# A minibinder for a DNA primase/polymerase domain protein

The target was the DNA primase/polymerase bifunctional N-terminal domain-containing protein from Actinomycetota.

Target sequence: MGDGVAARMGAAALAYARRGIPVFPCEPGGKRPLTRSGFWEATEDARVVRAWWRRWPEANVGVPTGKRSGLLVLDVDPDDGGAEALAELERTKDALPATTRARTGGGGVHVYFRYPESAGDGEEEVRNSASWVGPGLDVRGEGGYVLVPPSRTELSYEWAENAPLALAPDWLLALMRSRRPGWGEETLF

Starting minibinder: MSVDEKYLDVLDEVFEKLGGKRIPGFHPKAMSKALDEIYDKFKAAEDEEEGKREASRLLEEVFKSLD

Computed backbone of the complex, before any changes:
Amino acid sequence: MGDGVAARMGAAALAYARRGIPVFPCEPGGKRPLTRSGFWEATEDARVVRAWWRRWPEANVGVPTGKRSGLLVLDVDPDDGGAEALAELERTKDALPATTRARTGGGGVHVYFRYPESAGDGEEEVRNSASWVGPGLDVRGEGGYVLVPPSRTELSYEWAENAPLALAPDWLLALMRSRRPGWGEETLF
Amino acid sequence: MSVDEKYLDVLDEVFEKLGGKRIPGFHPKAMSKALDEIYDKFKAAEDEEEGKREASRLLEEVFKSLD
């Protein structure tokens, strides 16, 4: 770890918080929250954020997904075939729009979208799930969280694309909201 | 207080002065690079006021480029 690692973590956490993204500290090198109530303690309060990173200078930076942050993340795990599964979905449905992306500490990709707002039509929230959309394709939504750059596990999380944050396409939201896993009613496989 | 602890306080003061407006989405690569550059400038500054001026300048440039 190079000089200034602690300065990078705290500065990033503060920048997220000051831009309206609630954060919470996670164990250095890992994903486990350091806060007693986990991601529920995430906050935009700069005083709290400074206190946390003063106490744990090397803590990773966690962000709850869902309504609290306004973020929805498709977590693409290459070791479980996530890249192939996503490529097949894009071929059979439609390409994902340009949007914010990060490389993960595990060598995968996080694809960021705006968390959908209720349209007053009774649409269900997009909940956290594992491999529901397809193999190696996890959803980080309501009830979930992600680590954000410059957090580090095996590798560093890094912003991979500078595109503005987009809405997820309707076909992807439909898959994320489906009542059954993708192997039942979808032809993902 | 260590240099790193003072840096976070100074950085937060600069964000406060710039009006820290919430934006949809994340801080992209440009923000991450800017934060590293600001840290380097702060470490090299002759005094705290010079460090604050450089941080303000760099953040203002980044915020405008993100709009």
């Amino acid at each position: 770890m190079g000089d200034g690692v602690a300065a990078r973590m705290g500065a990033a956490a503060l920048a997220y918080a000051r831009r309206g993204i609630p954060v919470f500290p996670c164990e250095p090198g890992g994903k486990r929250p350091l806060t007693r109530s986990g991601f529920w303690e995430a906050t935009e309060d700069a005083r709290v954020v400074r206190a946390w990173w003063r106490r744990w200078p090397e803590a990773n930076v966690g962000v709850p997904t869902g309504k609290r942050s306004g973020l929805l993340v498709l977590d693409v795990d290459p070791d479980d075939g996530g890249a192939e599964a996503l490529a097949e979905l894009e071929r059979t449905k439609d390409a994902l729009p340009a949007t914010t992306r990060a490389r993960t500490g595990g060598g995968g990709v996080h694809v960021y979208f705006r968390y959908p707002e209720s349209a007053g039509d009774g649409e269900e929230e997009v909940r956290n799930s594992a491999s529901w959309v397809g193999p190696g394709l996890d959803v980080r939504g309501e009830g979930g969280y992600v680590l954000v750059p410059p957090s580090r596990t095996e590798l560093s999380y890094e912003w991979a694309e500078n595109a503005p944050l987009a809405l997820a396409p309707d076909w992807l939201l439909a898959l994320m909201r489906s009542r059954r896993p993708g192997w039942g009613e979808e032809t993902l496989f | 207080m260590s240099v790193d602890e003072k840096y976070l306080d100074v950085l937060d003061e600069v964000f406060e002065k710039l009006g820290g407006k919430r934006i949809p989405g994340f801080h992209p690569k440009a923000m991450s690079k800017a934060l590293d550059e600001i840290y380097d400038k702060f470490k090299a500054a002759e005094d705290e006021e010079e460090g604050k001026r450089e941080a303000s300048r760099l953040l203002e440039e980044v915020f405008k480029s993100l709009d």

Every structure and every verdict on binding came from prediction, not measurement.

## The first helix and the target's arginines

We began with p.Glu16Ser/p.Lys21Arg/p.Asp36Glu. In the binder, Glu16 had formed a salt bridge with target Arg18, Lys21 had grazed target Arg18 and Arg19, and Asp36 had paired with target Arg8. The combination was predicted to be tolerated, without gain, so the starting sequence remained the working design. Ser16 hydrogen-bonded to target Arg18, Glu36 kept its bridge, and Arg21 found no lasting partner. The surviving polar contacts were probably adequate replacements.

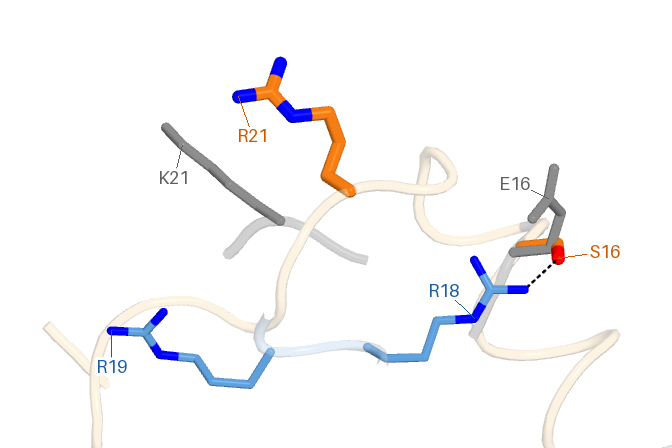
Substitutions p.Glu16Ser/p.Lys21Arg beside target Arg18 and Arg19, with old side chains gray, new ones orange and target residues blue. Each close-up shows one of several predicted models, with close polar atoms joined by dashes; some don't hold up in repeat predictions, and the text doesn't count them.

Round two brought p.Asp9Asn/p.Phe63Leu. Asp9, on the binder's first helix, had bridged to target Arg50, while Phe63, on its third, had no consistent contact. The modelled interaction got much stronger, and this became the working design. Asn9 hydrogen-bonded to target Arg50, and Leu63 brushed target Arg19. Trading a salt bridge for a neutral partner did not obviously explain so large a gain, and neither substitution was tested alone.

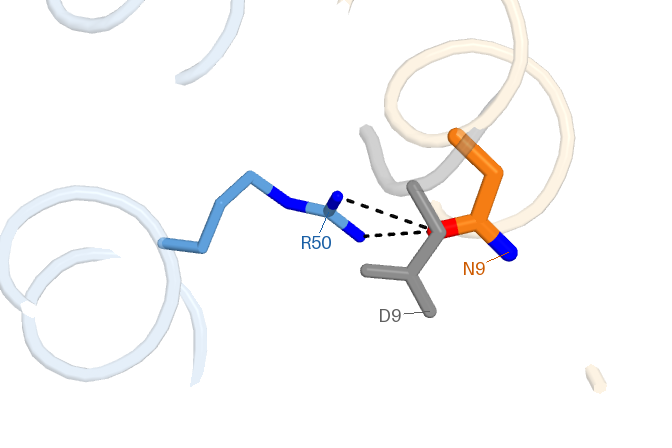
Substitution p.Asp9Asn beside target Arg50.

Next came p.Asp12Asn/p.Gly25Thr/p.Asp67Glu. Binder Asp12 had rested on target Leu14 while bridging to Arg18 and Arg50. In the binder's loop, Gly25 had made a backbone hydrogen bond to target Arg19, which the terminal Asp67 just reached. This variant was predicted to bind worse. Asn12 merely leaned on target Arg50, Thr25 kept the backbone bond, and Glu67 lost contact. Removing a charge shared between two arginines plausibly hurt, although binder Glu5 also lost its bridge to target Arg54.

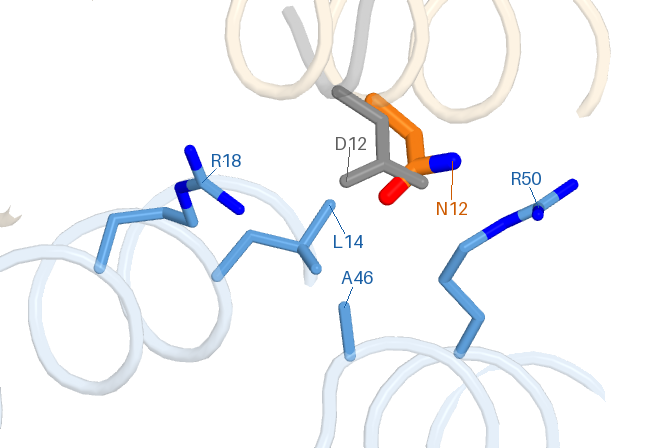
Substitution p.Asp12Asn among target Leu14, Arg18, Ala46 and Arg50.

Round four combined p.Asp12Glu/p.Lys21Gln/p.Pro28Tyr/p.Tyr39Leu. Binder Asp12 had held the same two arginines, and Lys21 had paired with target Glu44. On the second helix, Pro28 had lain against target Thr100 and Trp159, and Tyr39 against target Gly4 and Ala7. The calculation strongly disfavored the set. Glu12 retained only target Arg50, and binder Glu16 lost its bridge to target Arg18. Gln21 gave up its salt bridge, Tyr28 met target Tyr16 and Trp159, and Leu39 met target Ala7 and Arg8. Position 12 may have needed aspartate's length as well as its charge, though the other substitutions could have shared the blame.

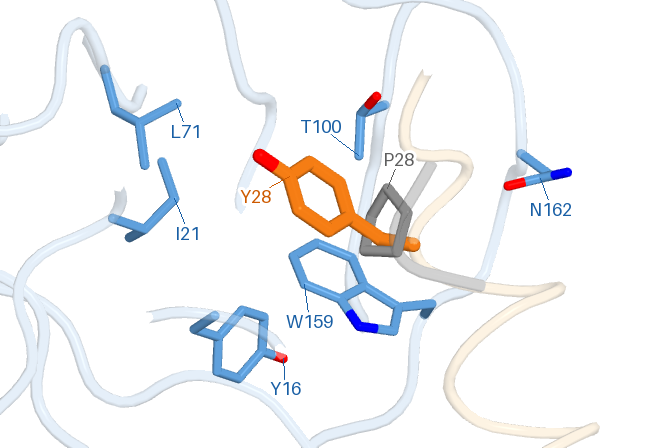
Substitution p.Pro28Tyr near target Tyr16, Thr100 and Trp159.

## The loop and its flanking helices

In round five we saw p.Asp4Met/p.Pro24Trp/p.His27Asp. Binder Asp4 had sat against target Ala7; in the loop, Pro24 had no regular partner and His27 had skimmed target Asn162. The result was computed to be highly unfavorable. Each newcomer found something on the target: Met4 touched Ala6 and Ala7, Trp24 covered Leu71 and Leu165, and Asp27 hydrogen-bonded to Asn162. But binder Phe26 came away from target Leu71 and Trp159, suggesting that the bulky tryptophan had displaced a more useful neighbor.

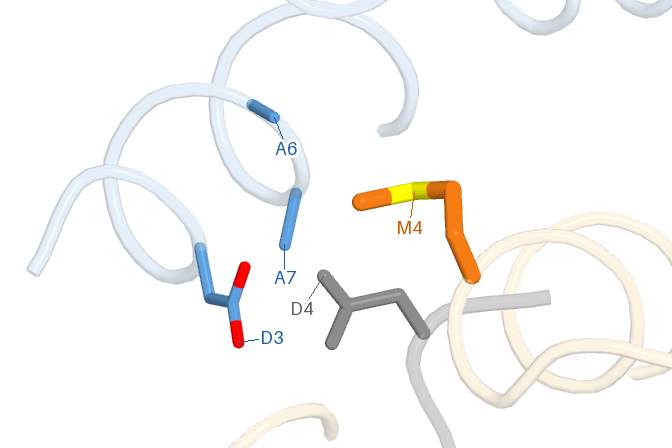
Substitution p.Asp4Met beside target Asp3, Ala6 and Ala7.

Round six introduced p.Arg22Lys/p.Ile23Asp/p.Ala30Glu. Binder Arg22 had lacked a stable contact, while Ile23 and Ala30 had only grazed target Arg19 and Asn162, respectively. These substitutions were predicted to be advantageous and were carried forward. Glu30 hydrogen-bonded to target Asn162, and binder Met31 settled onto target Ala15, although Pro28 left target Thr100. Neither Lys22 nor Asp23 engaged the target steadily in this model. The new hydrogen bond may have helped, as may extra negative charge near an arginine-rich surface.

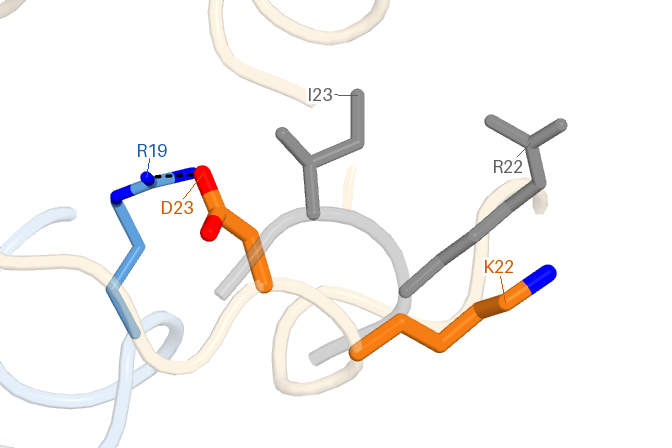
Substitutions p.Arg22Lys/p.Ile23Asp near target Arg19.

Then came p.Val3Lys/p.Gly20Ala/p.Asp40Glu/p.Glu49Ala. Of these binder positions, spread over three helices and the loop, only Gly20 had reached the target, lightly, at Arg18. The variant was predicted to bind better and became the working design. Ala20 still just brushed that arginine, and the others stayed out of contact. Elsewhere, binder Glu5, Leu11 and Asp12 gained packing against target Arg54, Leu14 and Arg50, respectively. The substituted residues' own contacts offered no explanation; perhaps the first helix sat a little differently.

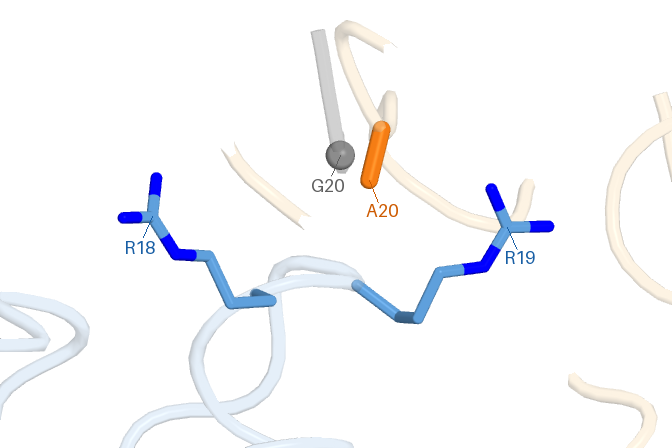
Substitution p.Gly20Ala beside target Arg18 and Arg19.

## The hydrophobic pocket and its rim

Round eight tried p.Glu5Lys/p.Phe26His/p.Asp36Pro. Binder Glu5 and Asp36 had bridged to target Arg54 and Arg8, respectively. Phe26 had occupied a pocket lined by target Ile21, Leu71, Thr100, Tyr112, Trp159 and Leu165. The change was predicted to be severely damaging. No reliable pose emerged, so we had only chemistry to reason from: lysine could repel an arginine, histidine brought polarity to a largely nonpolar pocket, and proline could disrupt the second helix.

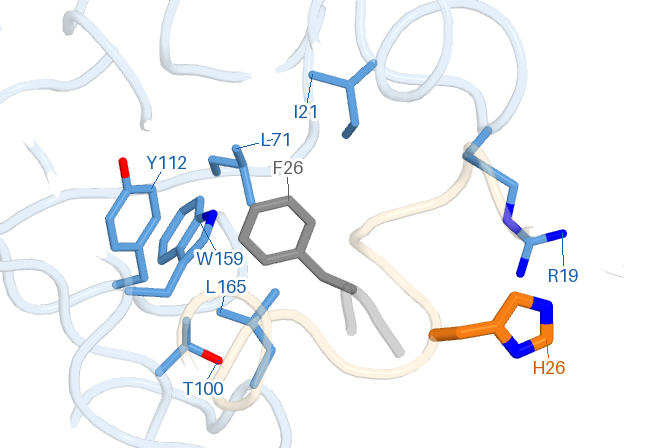
Substitution p.Phe26His, laid onto the earlier design's pose, among target Ile21, Leu71, Tyr112 and Trp159.

The ninth round made p.Ala20Ser/p.Lys21Tyr/p.Lys22Asp/p.Asp67Val. Binder Ala20 had skimmed target Arg18. The others had all engaged target Arg19: Lys21 through a backbone hydrogen bond, Asp67 through a salt bridge, and Lys22 through packing that extended to target Gly20. The modelled interaction got much weaker. None of the new residues held a contact, and binder Asp23 lost its backbone bond and packing with target Arg19, although Gly25 gained a backbone bond there. The network around that arginine had apparently loosened.

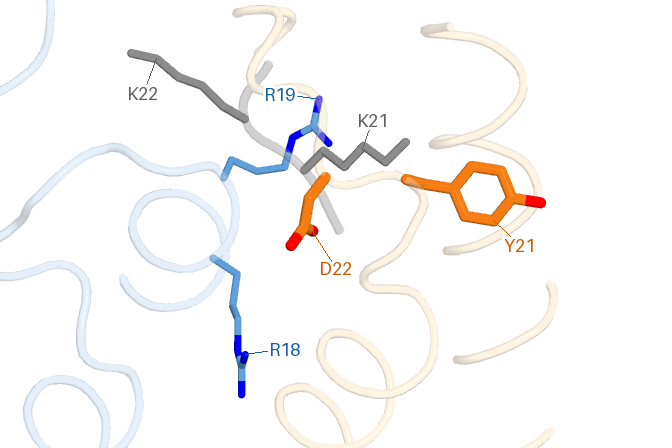
Substitutions p.Lys21Tyr/p.Lys22Asp near target Arg18 and Arg19, with the old binder laid onto the new pose.

Round ten paired p.Gly25Met/p.Phe26Leu. Binder Gly25 had lightly touched target Leu165, next to Phe26 in its pocket. The calculation disfavored the pair. Met25 now lay against target Leu71, Trp159 and Leu165, while Leu26 left the pocket and made a backbone hydrogen bond to target Arg19. Binder Asp23 lost its bridge to that arginine. The loop seemed to have shifted, with methionine only partly replacing the aromatic ring.

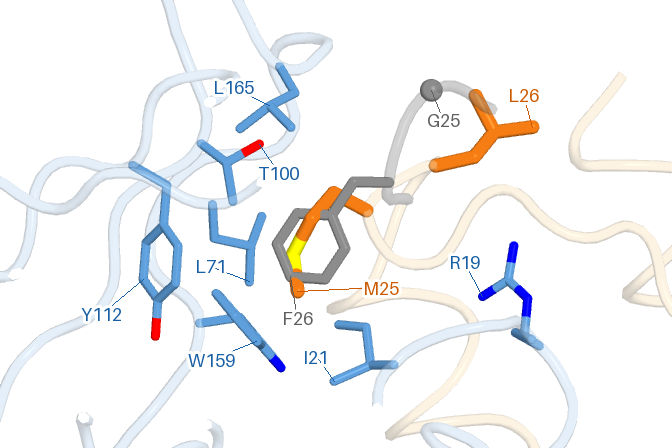
Substitutions p.Gly25Met/p.Phe26Leu among target Arg19, Leu71, Trp159 and Leu165.

With p.Asn9Asp/p.Lys17Ala/p.Asp23Ile/p.Lys29Ala, two starting residues returned. Binder Asn9 had hydrogen-bonded to target Arg50, Lys17 had no steady partner, and Asp23 had held target Arg19 by backbone and side chain. Lys29 had rested on target Trp159 and Asn162 and bonded to the backbone of Ala160. This variant was predicted to bind far worse. Asp9 bridged to target Arg50 and Arg54, but Ile23 and Ala29 kept only packing, on target Arg19 and Trp159, respectively. Lost polar contacts at those two positions were a plausible cause; added salt bridges did not rescue the set.

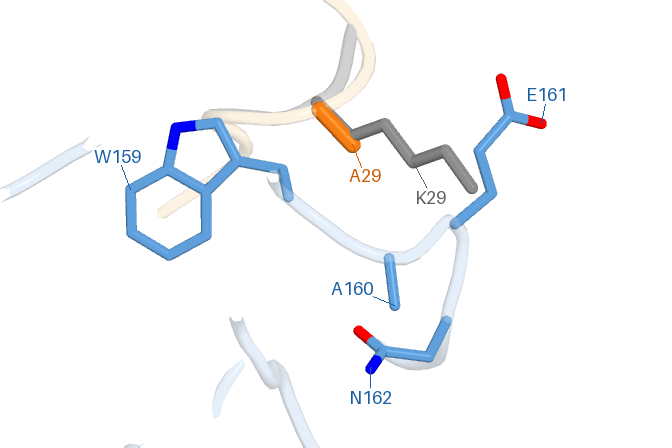
Substitution p.Lys29Ala beside target Trp159, Ala160, Glu161 and Asn162.

## Around target Arg8, Arg19 and the pocket

Round twelve tested p.Lys21Arg/p.Asp36Ile. Binder Lys21 had made its backbone bond to target Arg19, and Asp36 its bridge to target Arg8. The pair was computed to be very unfavorable. Both interactions dwindled to glancing contacts, and binder Asp23 and Lys29 lost hydrogen bonds to the target's backbone. Recall that Arg21 had been tolerated alongside Glu36 in round one. That pointed toward the missing acid at position 36, although the loop had changed in the meantime.

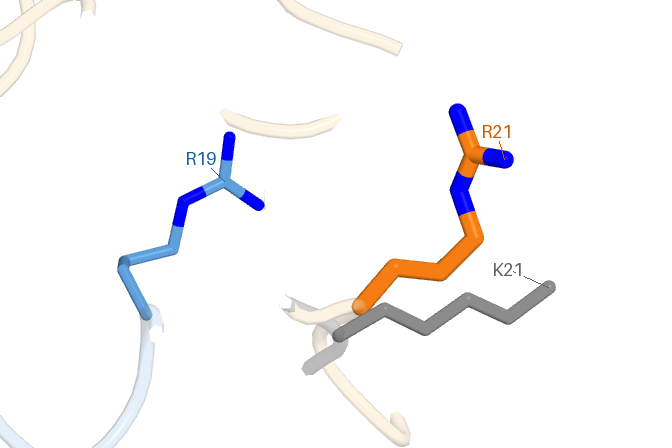
Substitution p.Lys21Arg beside target Arg19.

Next was p.Asp23Asn/p.Phe26Arg/p.Leu63Gly/p.Asp67Thr. Binder Phe26 had filled the pocket, while Asp23, Leu63 and Asp67 had surrounded target Arg19. The calculation heavily disfavored this combination. The binder could not be placed with confidence, leaving its contacts unknown. Burying arginine's charge, removing two acids and putting flexible glycine in the third helix could each have contributed.

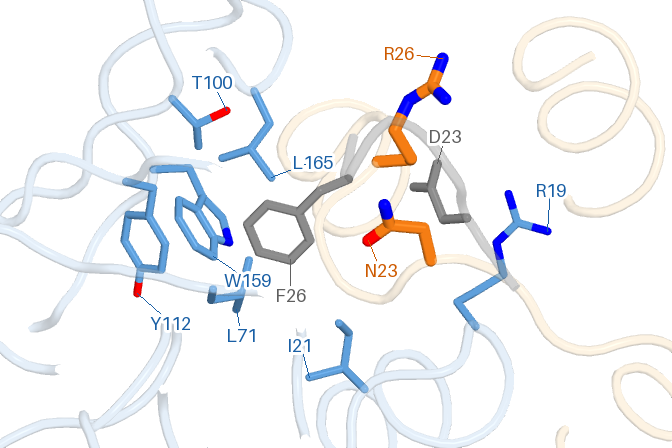
Substitutions p.Asp23Asn/p.Phe26Arg, laid onto the earlier design's pose, near target Arg19, Leu71 and Trp159.

Round fourteen brought p.Lys22Arg/p.Asp67Val. Binder Lys22 had lain along target Arg19 and Gly20, and Asp67 had paired with that same arginine. The modelled interaction got weaker. Arg22 bridged to target Glu44 and hydrogen-bonded to the backbone of target Gly20, but neither it nor Val67 held target Arg19. Those lost contacts were probably worth more than the new ones.

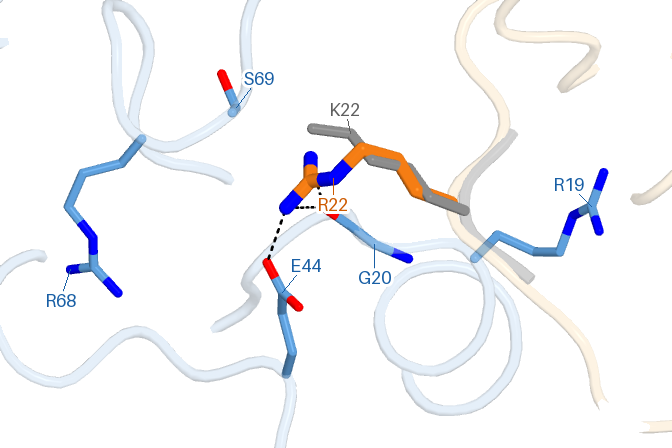
Substitution p.Lys22Arg near target Arg19, Gly20 and Glu44.

In round fifteen we met p.Asp4Ala/p.Phe26Glu/p.Leu66Ile. Binder Asp4 had touched target Ala7, Phe26 had sat in the pocket, and Leu66 had grazed target Arg19. The set was predicted to be damaging. Ala4 rested on target Ala6 and Ala7, and Ile66 on target Arg19. Glu26 bridged to target Arg114 and made hydrogen bonds with target Arg19 and Leu165, while binder Asp23 lost its salt bridge. The new polar contacts apparently could not repay the loss of the ring's packing.

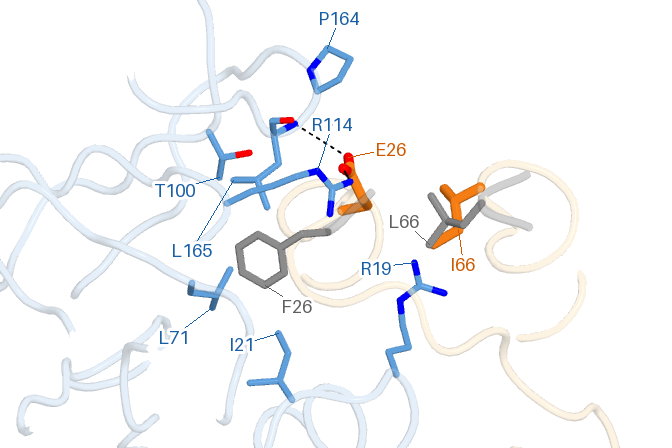
Substitutions p.Phe26Glu/p.Leu66Ile near target Arg19, Leu71, Arg114 and Leu165.

## The whole interface

The best design overall was the working design from round seven, predicted to bind far better than the start, with a confidently modelled interface. It carried p.Val3Lys/p.Asp9Asn/p.Gly20Ala/p.Arg22Lys/p.Ile23Asp/p.Ala30Glu/p.Asp40Glu/p.Glu49Ala/p.Phe63Leu.

Final sequence: MSKDEKYLNVLDEVFEKLGAKKDPGFHPKEMSKALDEIYEKFKAAEDEAEGKREASRLLEEVLKSLD

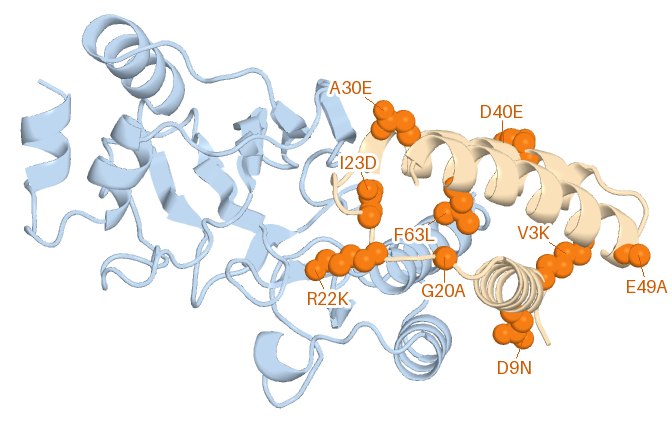
The final complex, with the target pale blue, the binder pale orange and side chains that differ from the start as orange spheres.

So what did this target want? The predictions favored a nonpolar center bordered by partners for its arginines. Binder Tyr7, Leu8, Leu11 and Phe15, never varied, covered the target helix around Ala11 and Leu14. Phenylalanine at position 26 filled the pocket, with binder Pro28 and Lys29 against target Trp159.

Around that center, the favored designs had aspartate at position 12 between target Arg18 and Arg50, an acid at 36 for target Arg8, and hydrogen-bonding Asn9 and Glu30 for target Arg50 and Asn162. In the best design, the loop backbone, Asp23, Leu63 and Asp67 enclosed target Arg19.

The calculation disfavored sets that replaced or crowded binder Phe26, altered Asp12, or removed the acids facing target Arg8 and Arg19, even when fresh contacts appeared. Because substitutions always came in groups, each of these single-position preferences remained an inference.